Antibody substitutions against an excisionase-family protein

The target is a DNA binding domain-containing protein of the excisionase family, from Pseudonocardiaceae; the sequence shown may be a single domain of it. The binder is an antibody Fv.

Target sequence: MQFEPNRMYRVKAVAEALDVSVATIYRAIEAGKLNAFKIGTGKGALRIPGGAIPAYLEECAHAAALVHGGER

Starting design: VH: QVQLVQSGAEVKKPGASVKVSCKGSGYKLKQDLIHWVRQAPGQRLEWIGEIMPILVKPKYNQKFKGRVTLTVDISASTAYMELSSLRSEDTAVYYCARIPLPLPPIVESEIWGQGTLVTVSS VL: DVVMTQSPLSLPVTPGEPASISCRSSQSVLNNKGNNYFNWYLQKPGQSPQLLIYGASNRASGVPDRFSGSGSGTDFTLKISRVEAEDVGVYYCMQQLEFPYTFGQGTKVEIK

Computed backbone of the complex, before any changes:
Amino acid sequence: MQFEPNRMYRVKAVAEALDVSVATIYRAIEAGKLNAFKIGTGKGALRIPGGAIPAYLEECAHAAALVHGGER
Amino acid sequence: QVQLVQSGAEVKKPGASVKVSCKGSGYKLKQDLIHWVRQAPGQRLEWIGEIMPILVKPKYNQKFKGRVTLTVDISASTAYMELSSLRSEDTAVYYCARIPLPLPPIVESEIWGQGTLVTVSS
Amino acid sequence: DVVMTQSPLSLPVTPGEPASISCRSSQSVLNNKGNNYFNWYLQKPGQSPQLLIYGASNRASGVPDRFSGSGSGTDFTLKISRVEAEDVGVYYCMQQLEFPYTFGQGTKVEIK
């Protein structure tokens, strides 16, 4: 799957594409590892630019090189 | 059970191309980082490149510039390495290896395929 | 390219005795966050490589505690506290900080 760099994605869409929980995506955003923008007020307003997803996954790849691999 | 199964041995003439497949079973390929490594007889391991299936964007060792292509078919859980313009010095065992991204809930060690012998003889 | 240099290249051992393998990189493999992008692999006869040590000092899952790694930056050591017959094979160091990722020449460990 490819992410269009200038397209905005909902958190749920990104979670489904990466096959992870929505909570995982929110934690990545909160930790500053995944760039997101709030559009409007209230919950569900977060949007993730498609260009931010490759950068996040590259950071995951760097972490995997240290073999922290998922949870145990 | 998680494993990587590679395609069978190949014998090629110089100038030909070879495409080695690496099929994952027992897990989801798209949450991996796939490396390709080769080993010529009696020689050290040599990194060819890597691909992250979810991005479908490879990174290559420049030594192989223009001759190697890494691709994936996520629906088939299969990664491919194609090496073109083969030379006798490309005779080696070619390995794929997966490194899981640190994304919950998948927790696996680094796993290697069994290797694919490619023999290039004139 | 980062050159990885192992010593010794051949290491005959007696079961039950310790063994030590050194690896030196031509440039630091320590990143700016204090992590060493350095691994040890074992390739047993007729088998694929298997990861033993990652991040210079962490044992991979299922690796016996007789294996230990140490070092930082450019100088690294793999130690086997008591060699067993199943430990024979070729040991490789690897750096994973700079493209292209590179391996050492290998150290062949065999029972004498």
């Amino acid at each position: 799957m490819q992410f269009e760099p200038n397209r905005m994605y909902r958190v749920k869409a990104v979670a489904e594409a990466l096959d992870v929980s929505v909570a995982t995506i929110y934690r990545a955003i909160e930790a500053g590892k995944l760039n997101a923008f709030k559009i409007g007020t209230g919950k569900g307003a977060l949007r993730i630019p498609g260009g931010a997803i490759p950068a996040y996954l590259e950071e995951c790849a760097h972490a995997a090189a240290l073999v922290h691999g998922g949870e145990r | 059970q998680v494993q990587l199964v590679q395609s069978g041995a190949e014998v090629k003439k110089p100038g030909a191309s070879v495409k080695v497949s690496c099929k994952g079973s027992g897990y989801k390929l798209k949450q991996d980082l796939i490396h390709w490594v080769r080993q010529a007889p009696g020689q050290r391991l040599e990194w060819i490149g890597e691909i992250m299936p979810i991005l479908v964007k490879p990174k290559y060792n420049q030594k192989f510039k223009g001759r190697v292509t890494l691709t994936v078919d996520i629906s088939a859980s299969t990664a491919y390495m194609e090496l073109s313009s083969l030379r006798s010095e490309d005779t080696a065992v070619y390995y794929c290896a997966r490194i899981p991204l640190p994304l919950p809930p998948i927790v696996e060690s680094e796993i290697w395929g069994q290797g694919t012998l490619v023999t290039v003889s004139s | 390219d980062v050159v990885m240099t192992q010593s010794p290249l051949s290491l005959p051992v007696t079961p039950g005795e310790p063994a030590s393998i050194s690896c030196r990189s031509s440039q630091s493999v320590l990143n700016n966050k204090g992590n060493n992008y350095f691994n040890w692999y074992l390739q047993k006869p007729g088998q694929s490589p298997q990861l033993l040590i990652y991040g210079a000092s962490n044992r991979a899952s299922g690796v016996p505690d007789r294996f230990s790694g140490s070092g930082s930056g450019t100088d690294f050591t793999l130690k086997i506290s008591r060699v067993e017959a199943e430990d024979v094979g070729v040991y490789y160091c690897m750096q994973q900080l700079e493209f292209p990722y590179t391996f050492g020449q290998g150290t062949k460990v065999e029972i004498k």

The site centres on the target's helical stretch from Pro54 to Leu66, the tail that follows, and a patch around Leu18 and Asp19. Numbering is sequential along each chain. All structures and binding outcomes here are computed, not measured, and may be mistaken. Each variant is made from and compared with the reference, the best design so far.

1. Q: How would heavy-chain Pro102→Val change engagement with the target? A: It is predicted to weaken engagement, so the starting design remains the reference. This CDR-H3 proline rests against target Cys60 and Ala64, and with valine the complex cannot be placed reliably. Proline's ring restricts the backbone and may hold the loop in a shape that fits the helix.

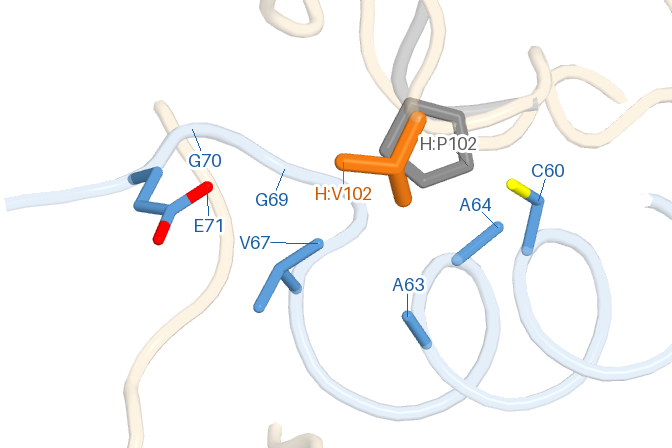
Heavy-chain Pro102→Val is shown with the old side chain gray, the new one orange, and target residues, including Cys60 and Ala64, blue. Each close-up shows one of several predicted models, with close polar atoms joined by dashes; the discussion ignores those that don't recur across predictions.

2. Q: Is heavy-chain Ile54→Leu with light-chain Asn31→Asp favourable for binding? A: Yes, the pair is predicted to be favourable and enters the reference. In CDR-H2, leucine keeps isoleucine's hydrophobic contacts with target Leu18 and Leu57, while neither CDR-L1 residue makes steady contact. Elsewhere, light-chain Tyr37 gains packing against target His62. Leucine's different branching may fit better, but neither substitution can be credited alone.

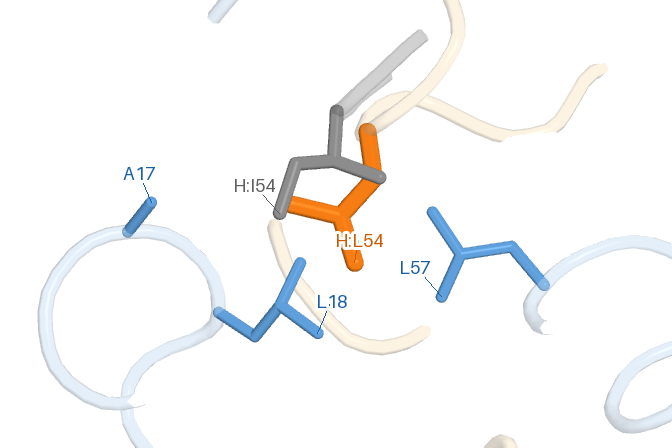
Heavy-chain Ile54→Leu is shown beside target Ala17, Leu18 and Leu57.

3. Q: Does heavy-chain Pro102→Tyr with Leu103→Tyr improve on the reference? A: No, predicted binding declines sharply, and both are discarded. The proline meets target Cys60 and Ala64, and the leucine meets target Val20 and Tyr56. The variant has no dependable binding arrangement, perhaps because two aromatic rings are too bulky here.

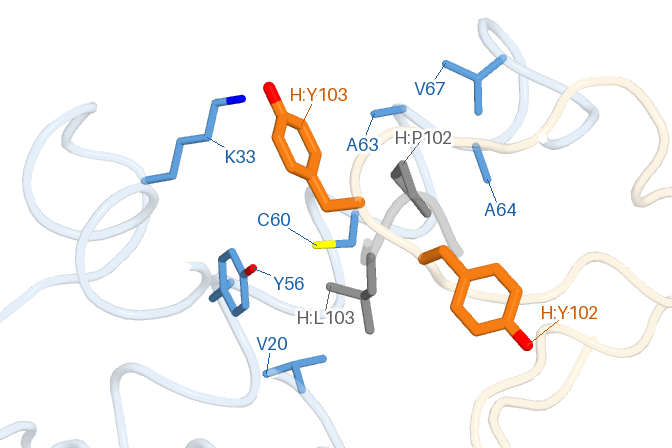
Heavy-chain Pro102→Tyr and Leu103→Tyr are overlaid on the earlier pose near target Val20, Tyr56, Cys60 and Ala64.

4. Q: What does heavy-chain Val107→Tyr do to engagement? A: Predicted engagement is about the same, and the reference stands. The CDR-H3 valine only grazes target Gly70, and the larger tyrosine finds no steady partner. The salt bridge from heavy-chain Lys59 to target Glu58 disappears without evident overall cost.

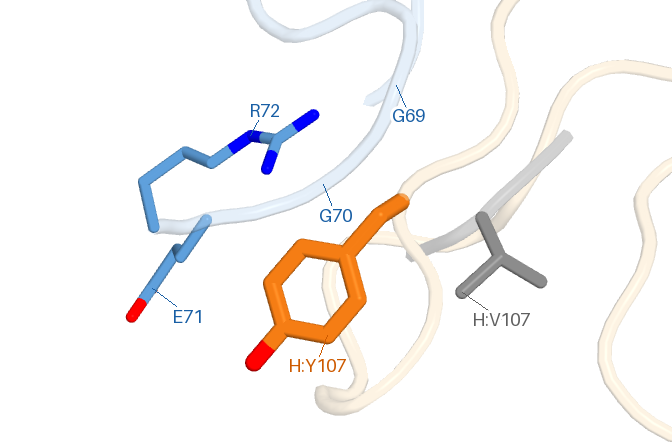
Heavy-chain Val107→Tyr appears with target Gly69 through Arg72.

5. Q: Is heavy-chain Lys28→Tyr with light-chain Asn39→Thr a favourable change? A: It is predicted to be neutral, and neither is kept. The lysine's faint contact with target Asp19 is lost. The asparagine brushes target Ala65 and His68, while threonine brushes only the latter. Such marginal contacts probably contribute little.

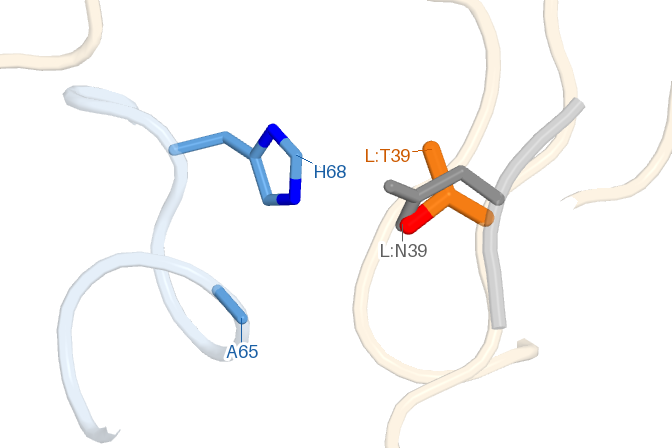
Light-chain Asn39→Thr appears with target Ala65 and His68.

6. Q: Does the variant with heavy-chain Gln31→Tyr and Leu55→Tyr bind better than the reference? A: No, modelled binding declines, and the pair is dropped. The CDR-H1 glutamine hydrogen-bonds to the backbone of target Leu18 and Asp19, while the CDR-H2 leucine lies against target Pro54, Leu57 and Glu58. The variant's placement is uncertain; disrupted hydrogen bonding, crowding or both could be responsible.

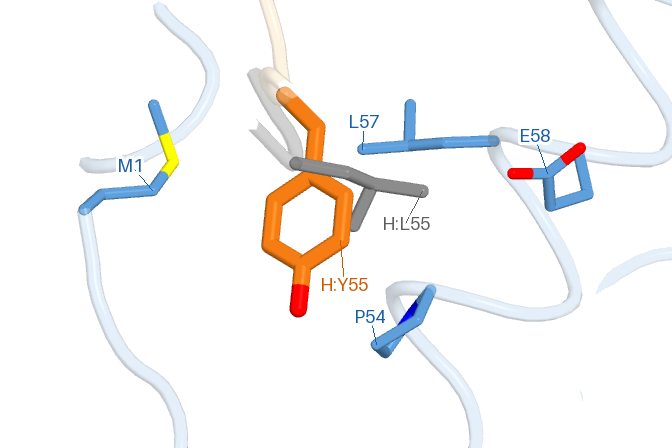
Heavy-chain Leu55→Tyr is shown with target Met1, Pro54, Leu57 and Glu58.

7. Q: How would heavy-chain Leu101→Asp affect engagement? A: It is expected to weaken engagement greatly, so leucine stays. This CDR-H3 residue covers target Cys60 and Ala61, and no reliable complex emerges with aspartate. The likely reason is that a carboxylate is costly to bury against a largely nonpolar surface with no compensating charge.

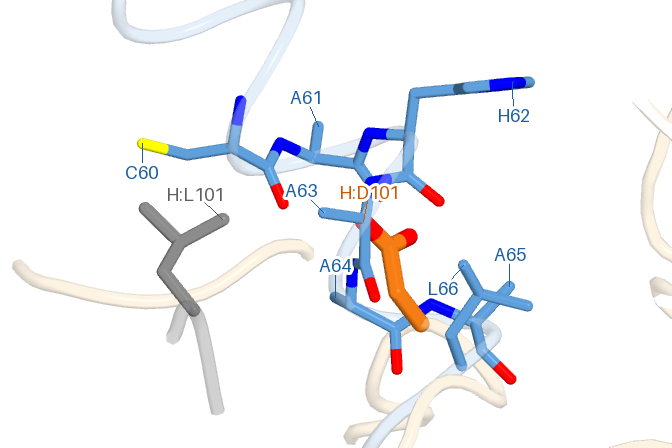
Heavy-chain Leu101→Asp is overlaid on the earlier pose beside target Cys60 through Leu66.

8. Q: Does heavy-chain Val107→Ile favour binding? A: The prediction is neutral, and valine stays. A glancing contact with target Gly70 gives way to one with target Gly69. The extra carbon apparently finds little to pack against beside these glycines.

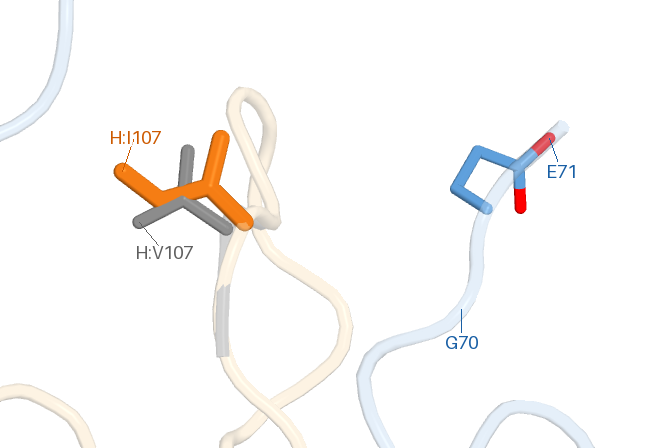
Heavy-chain Val107→Ile appears with target Gly70 and Glu71.

9. Q: Compared with the reference, does heavy-chain Glu108→Arg improve binding? A: No, computed binding is on a par, and glutamate stays. Either CDR-H3 side chain merely skims target Gly69. Tolerance of a full charge reversal suggests that charge matters little here.

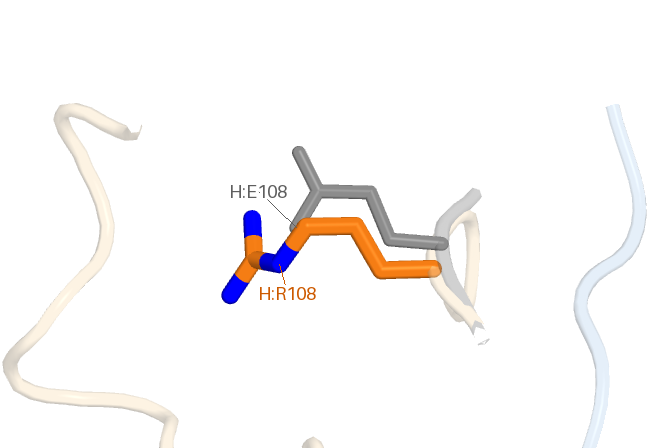
Heavy-chain Glu108→Arg is shown with no target residue near enough to draw.

10. Q: How would light-chain Tyr54→Phe change engagement? A: Predicted engagement is essentially unchanged, and tyrosine stays. This framework residue lies against target Leu66, Val67 and His68. Phenylalanine loses only the valine contact, while heavy-chain Glu110 gains packing against target His68. The hydroxyl therefore seems dispensable when the ring remains.

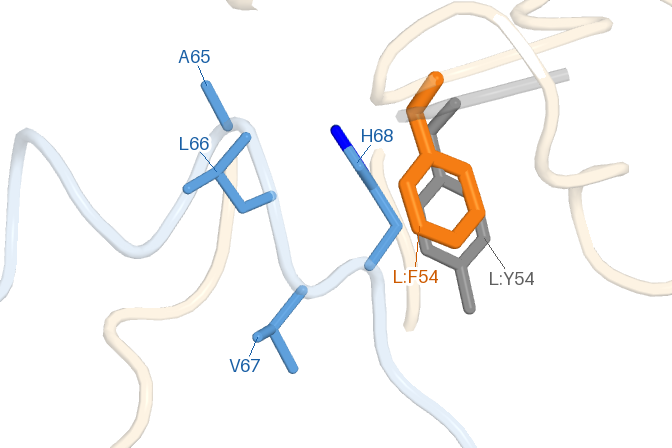
Light-chain Tyr54→Phe appears with target Ala65 through His68.

11. Q: Is light-chain Asn35→Val favourable for binding? A: No, it is predicted to be unfavourable and is not kept. The CDR-L1 asparagine sits against target Leu66, and the variant has no trustworthy placement. Although valine might seem a natural partner for leucine, its branching close to the backbone may suit this loop poorly.

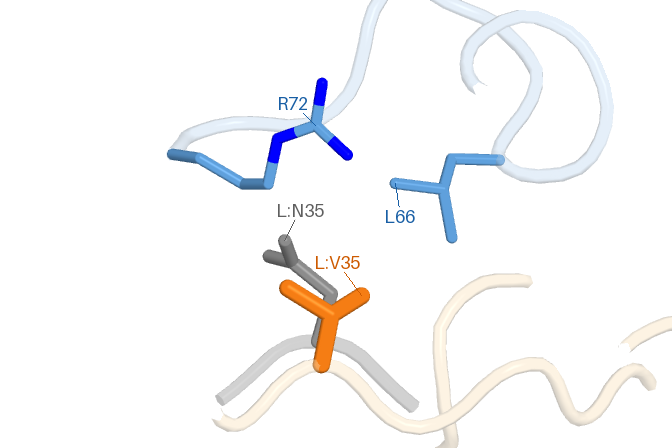
Light-chain Asn35→Val appears with target Leu66 and Arg72.

12. Q: Does heavy-chain Pro104→Gln with Ser109→Pro improve on the reference? A: Yes, predicted binding improves, and both are carried forward. Glutamine grazes target Val20 and Thr24 just as its predecessor does. Serine brushes target His68 and Gly69, and the new proline only the latter. These contacts do not explain the gain, though relocating a proline could alter the preferred shape of CDR-H3.

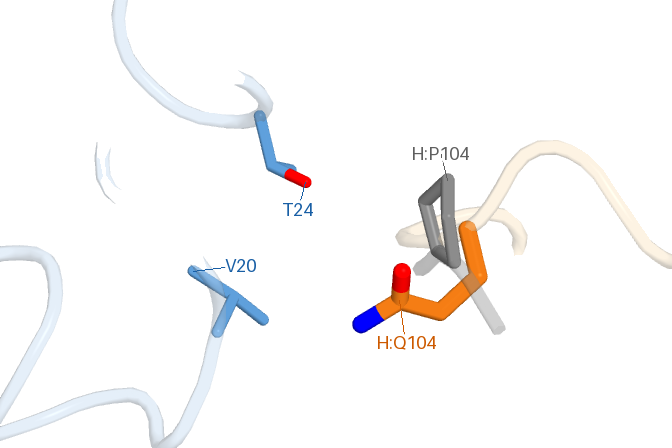
Heavy-chain Pro104→Gln is shown beside target Val20 and Thr24.

13. Q: What do heavy-chain Lys30→Arg and Leu103→Thr do to engagement? A: They are predicted to weaken it greatly and are discarded. Arginine still meets target Asp19 but lacks lysine's hydrogen bond to the target Ala17 backbone. The smaller, more polar threonine keeps target Cys60 but loses target Val20 and Tyr56. Heavy-chain Lys28 gains packing against target Asp19, but heavy-chain Gln31 loses its bond to target Leu18, and heavy-chain Leu54 leaves target Met1. Either substitution could drive the decline.

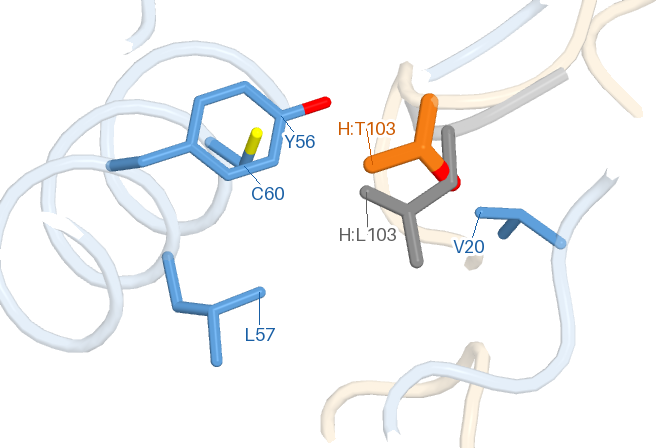
Heavy-chain Leu103→Thr appears with target Val20, Tyr56, Leu57 and Cys60.

14. Q: Is heavy-chain Leu55→Tyr with Glu110→Asn a favourable change? A: No, it is computed to be strongly unfavourable, and the reference stands. Leucine reaches target Pro54, Leu57 and Glu58, whereas tyrosine keeps only the first, and heavy-chain Leu54 loses target Met1. Asparagine preserves glutamate's contact with target His68. Both variants bearing this tyrosine fare worse, suggesting a poor fit, but neither tests it alone.

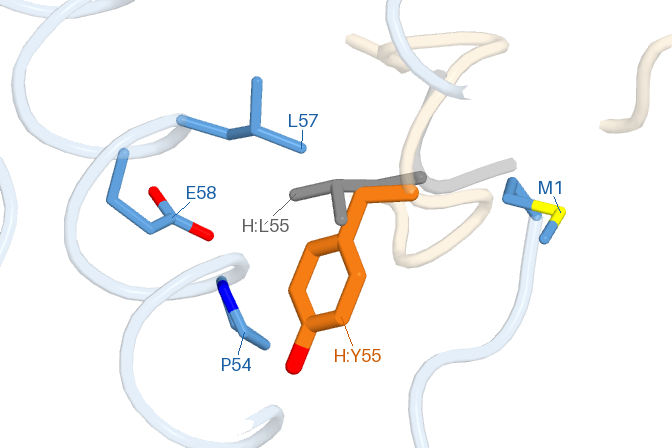
Heavy-chain Leu55→Tyr appears beside target Met1, Pro54, Leu57 and Glu58.

15. Q: Does the heavy-chain Pro53→Val variant bind better than the reference? A: Yes, modelled binding improves, and it becomes the reference. Neither residue contacts the target steadily. However, heavy-chain Lys57 gains packing against target Glu58 as heavy-chain Leu55 gives it up. The benefit is probably indirect, with removal of the proline letting CDR-H2 settle differently.

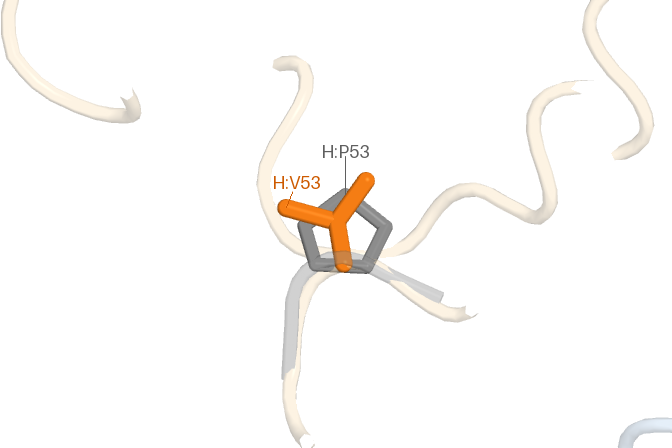
Heavy-chain Pro53→Val is shown with no target residue near enough to draw.

16. Q: How would heavy-chain Pro102→Leu with Val107→Leu change engagement? A: Predicted engagement is much weaker, and neither is kept. The first substitution shifts contact from target Cys60 and Ala64 to Ala63 and Ala64. The second keeps target Val67 and adds target Gly70, while light-chain Gln96 loses target Ala65. Losing the proline is the likelier cause, since replacing it alone is harmful and single replacements of the valine are neutral.

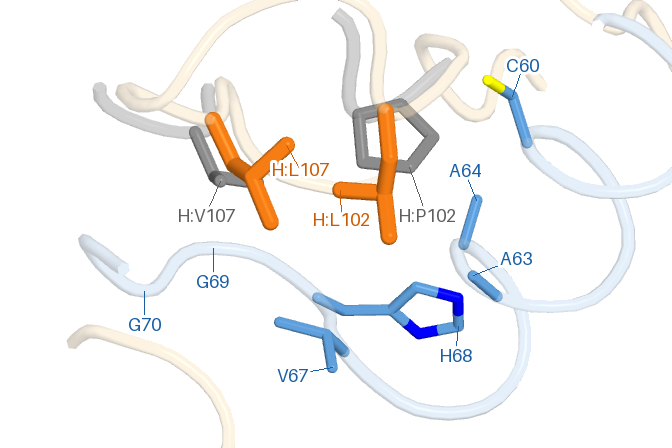
Heavy-chain Pro102→Leu and Val107→Leu appear with target Cys60, Ala63, Ala64, Val67 and Gly70.

17. Q: Is heavy-chain Leu103→Ala with Pro109→Leu favourable for binding? A: No, it is predicted to be strongly unfavourable, and the reference stands. The original leucine nestles against target Val20, Tyr56 and Cys60, while the proline only skims target Gly69. The variant cannot be placed with confidence. Alanine is probably too short to fill that patch, though losing the proline's rigidity may also matter.

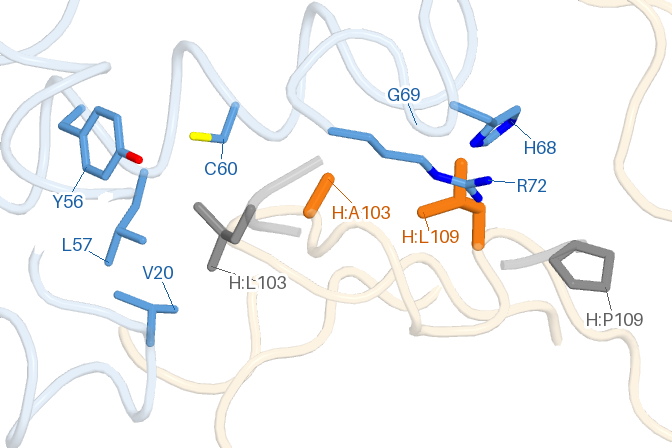
Heavy-chain Leu103→Ala and Pro109→Leu are overlaid on the earlier pose near target Val20, Tyr56, Cys60 and Gly69.

The best design overall is variant 15, carrying heavy-chain Pro53→Val, Ile54→Leu, Pro104→Gln and Ser109→Pro, plus light-chain Asn31→Asp. It is predicted to bind far better than the starting design, with moderate confidence in its modelled interface.

Final design: VH: QVQLVQSGAEVKKPGASVKVSCKGSGYKLKQDLIHWVRQAPGQRLEWIGEIMVLLVKPKYNQKFKGRVTLTVDISASTAYMELSSLRSEDTAVYYCARIPLPLQPIVEPEIWGQGTLVTVSS VL: DVVMTQSPLSLPVTPGEPASISCRSSQSVLDNKGNNYFNWYLQKPGQSPQLLIYGASNRASGVPDRFSGSGSGTDFTLKISRVEAEDVGVYYCMQQLEFPYTFGQGTKVEIK

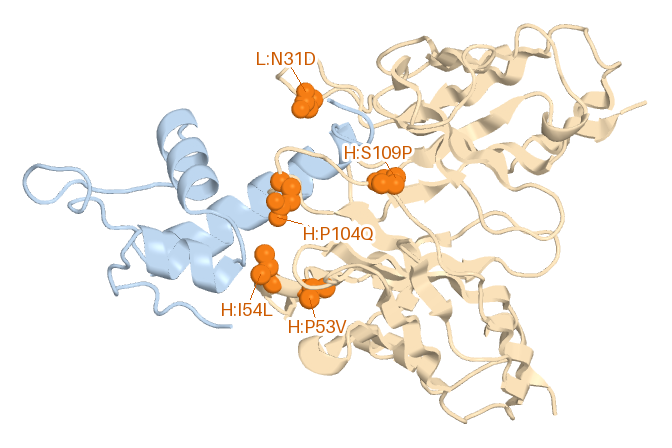
The final complex shows the target in pale blue and the binder in pale orange, with substituted side chains as orange spheres.

The predictions favour a nonpolar CDR-H3 core, with heavy-chain Leu101, Pro102 and Leu103 gathered around target Cys60 and reaching target Val20, Tyr56, Ala61 and Ala64. Aliphatic heavy-chain Leu54 and Leu55 extend this packing over target Leu18, Pro54 and Leu57. Light-chain Asn35 and the aromatic rings of light-chain Tyr37 and Tyr54 surround target Leu66.

Polar contacts border this modelled core. Heavy-chain Lys30 and Gln31 hydrogen-bond to the target backbone from Ala17 to Asp19, heavy-chain Lys28 pairs with target Asp19, and heavy-chain Lys57 and Lys59 pair with target Glu58, although no variant shows these salt bridges to be essential.

The predictions argue against placing a negative charge at heavy-chain position 101, replacing heavy-chain Pro102, or putting valine at light-chain position 35. On evidence from paired substitutions only, they also disfavour small, polar or aromatic residues at heavy-chain position 103 and tyrosine at heavy-chain position 55. Single substitutions facing the target's tail make little difference. The predicted gains come from variants that preserve the core's chemistry while adjusting the loops around it.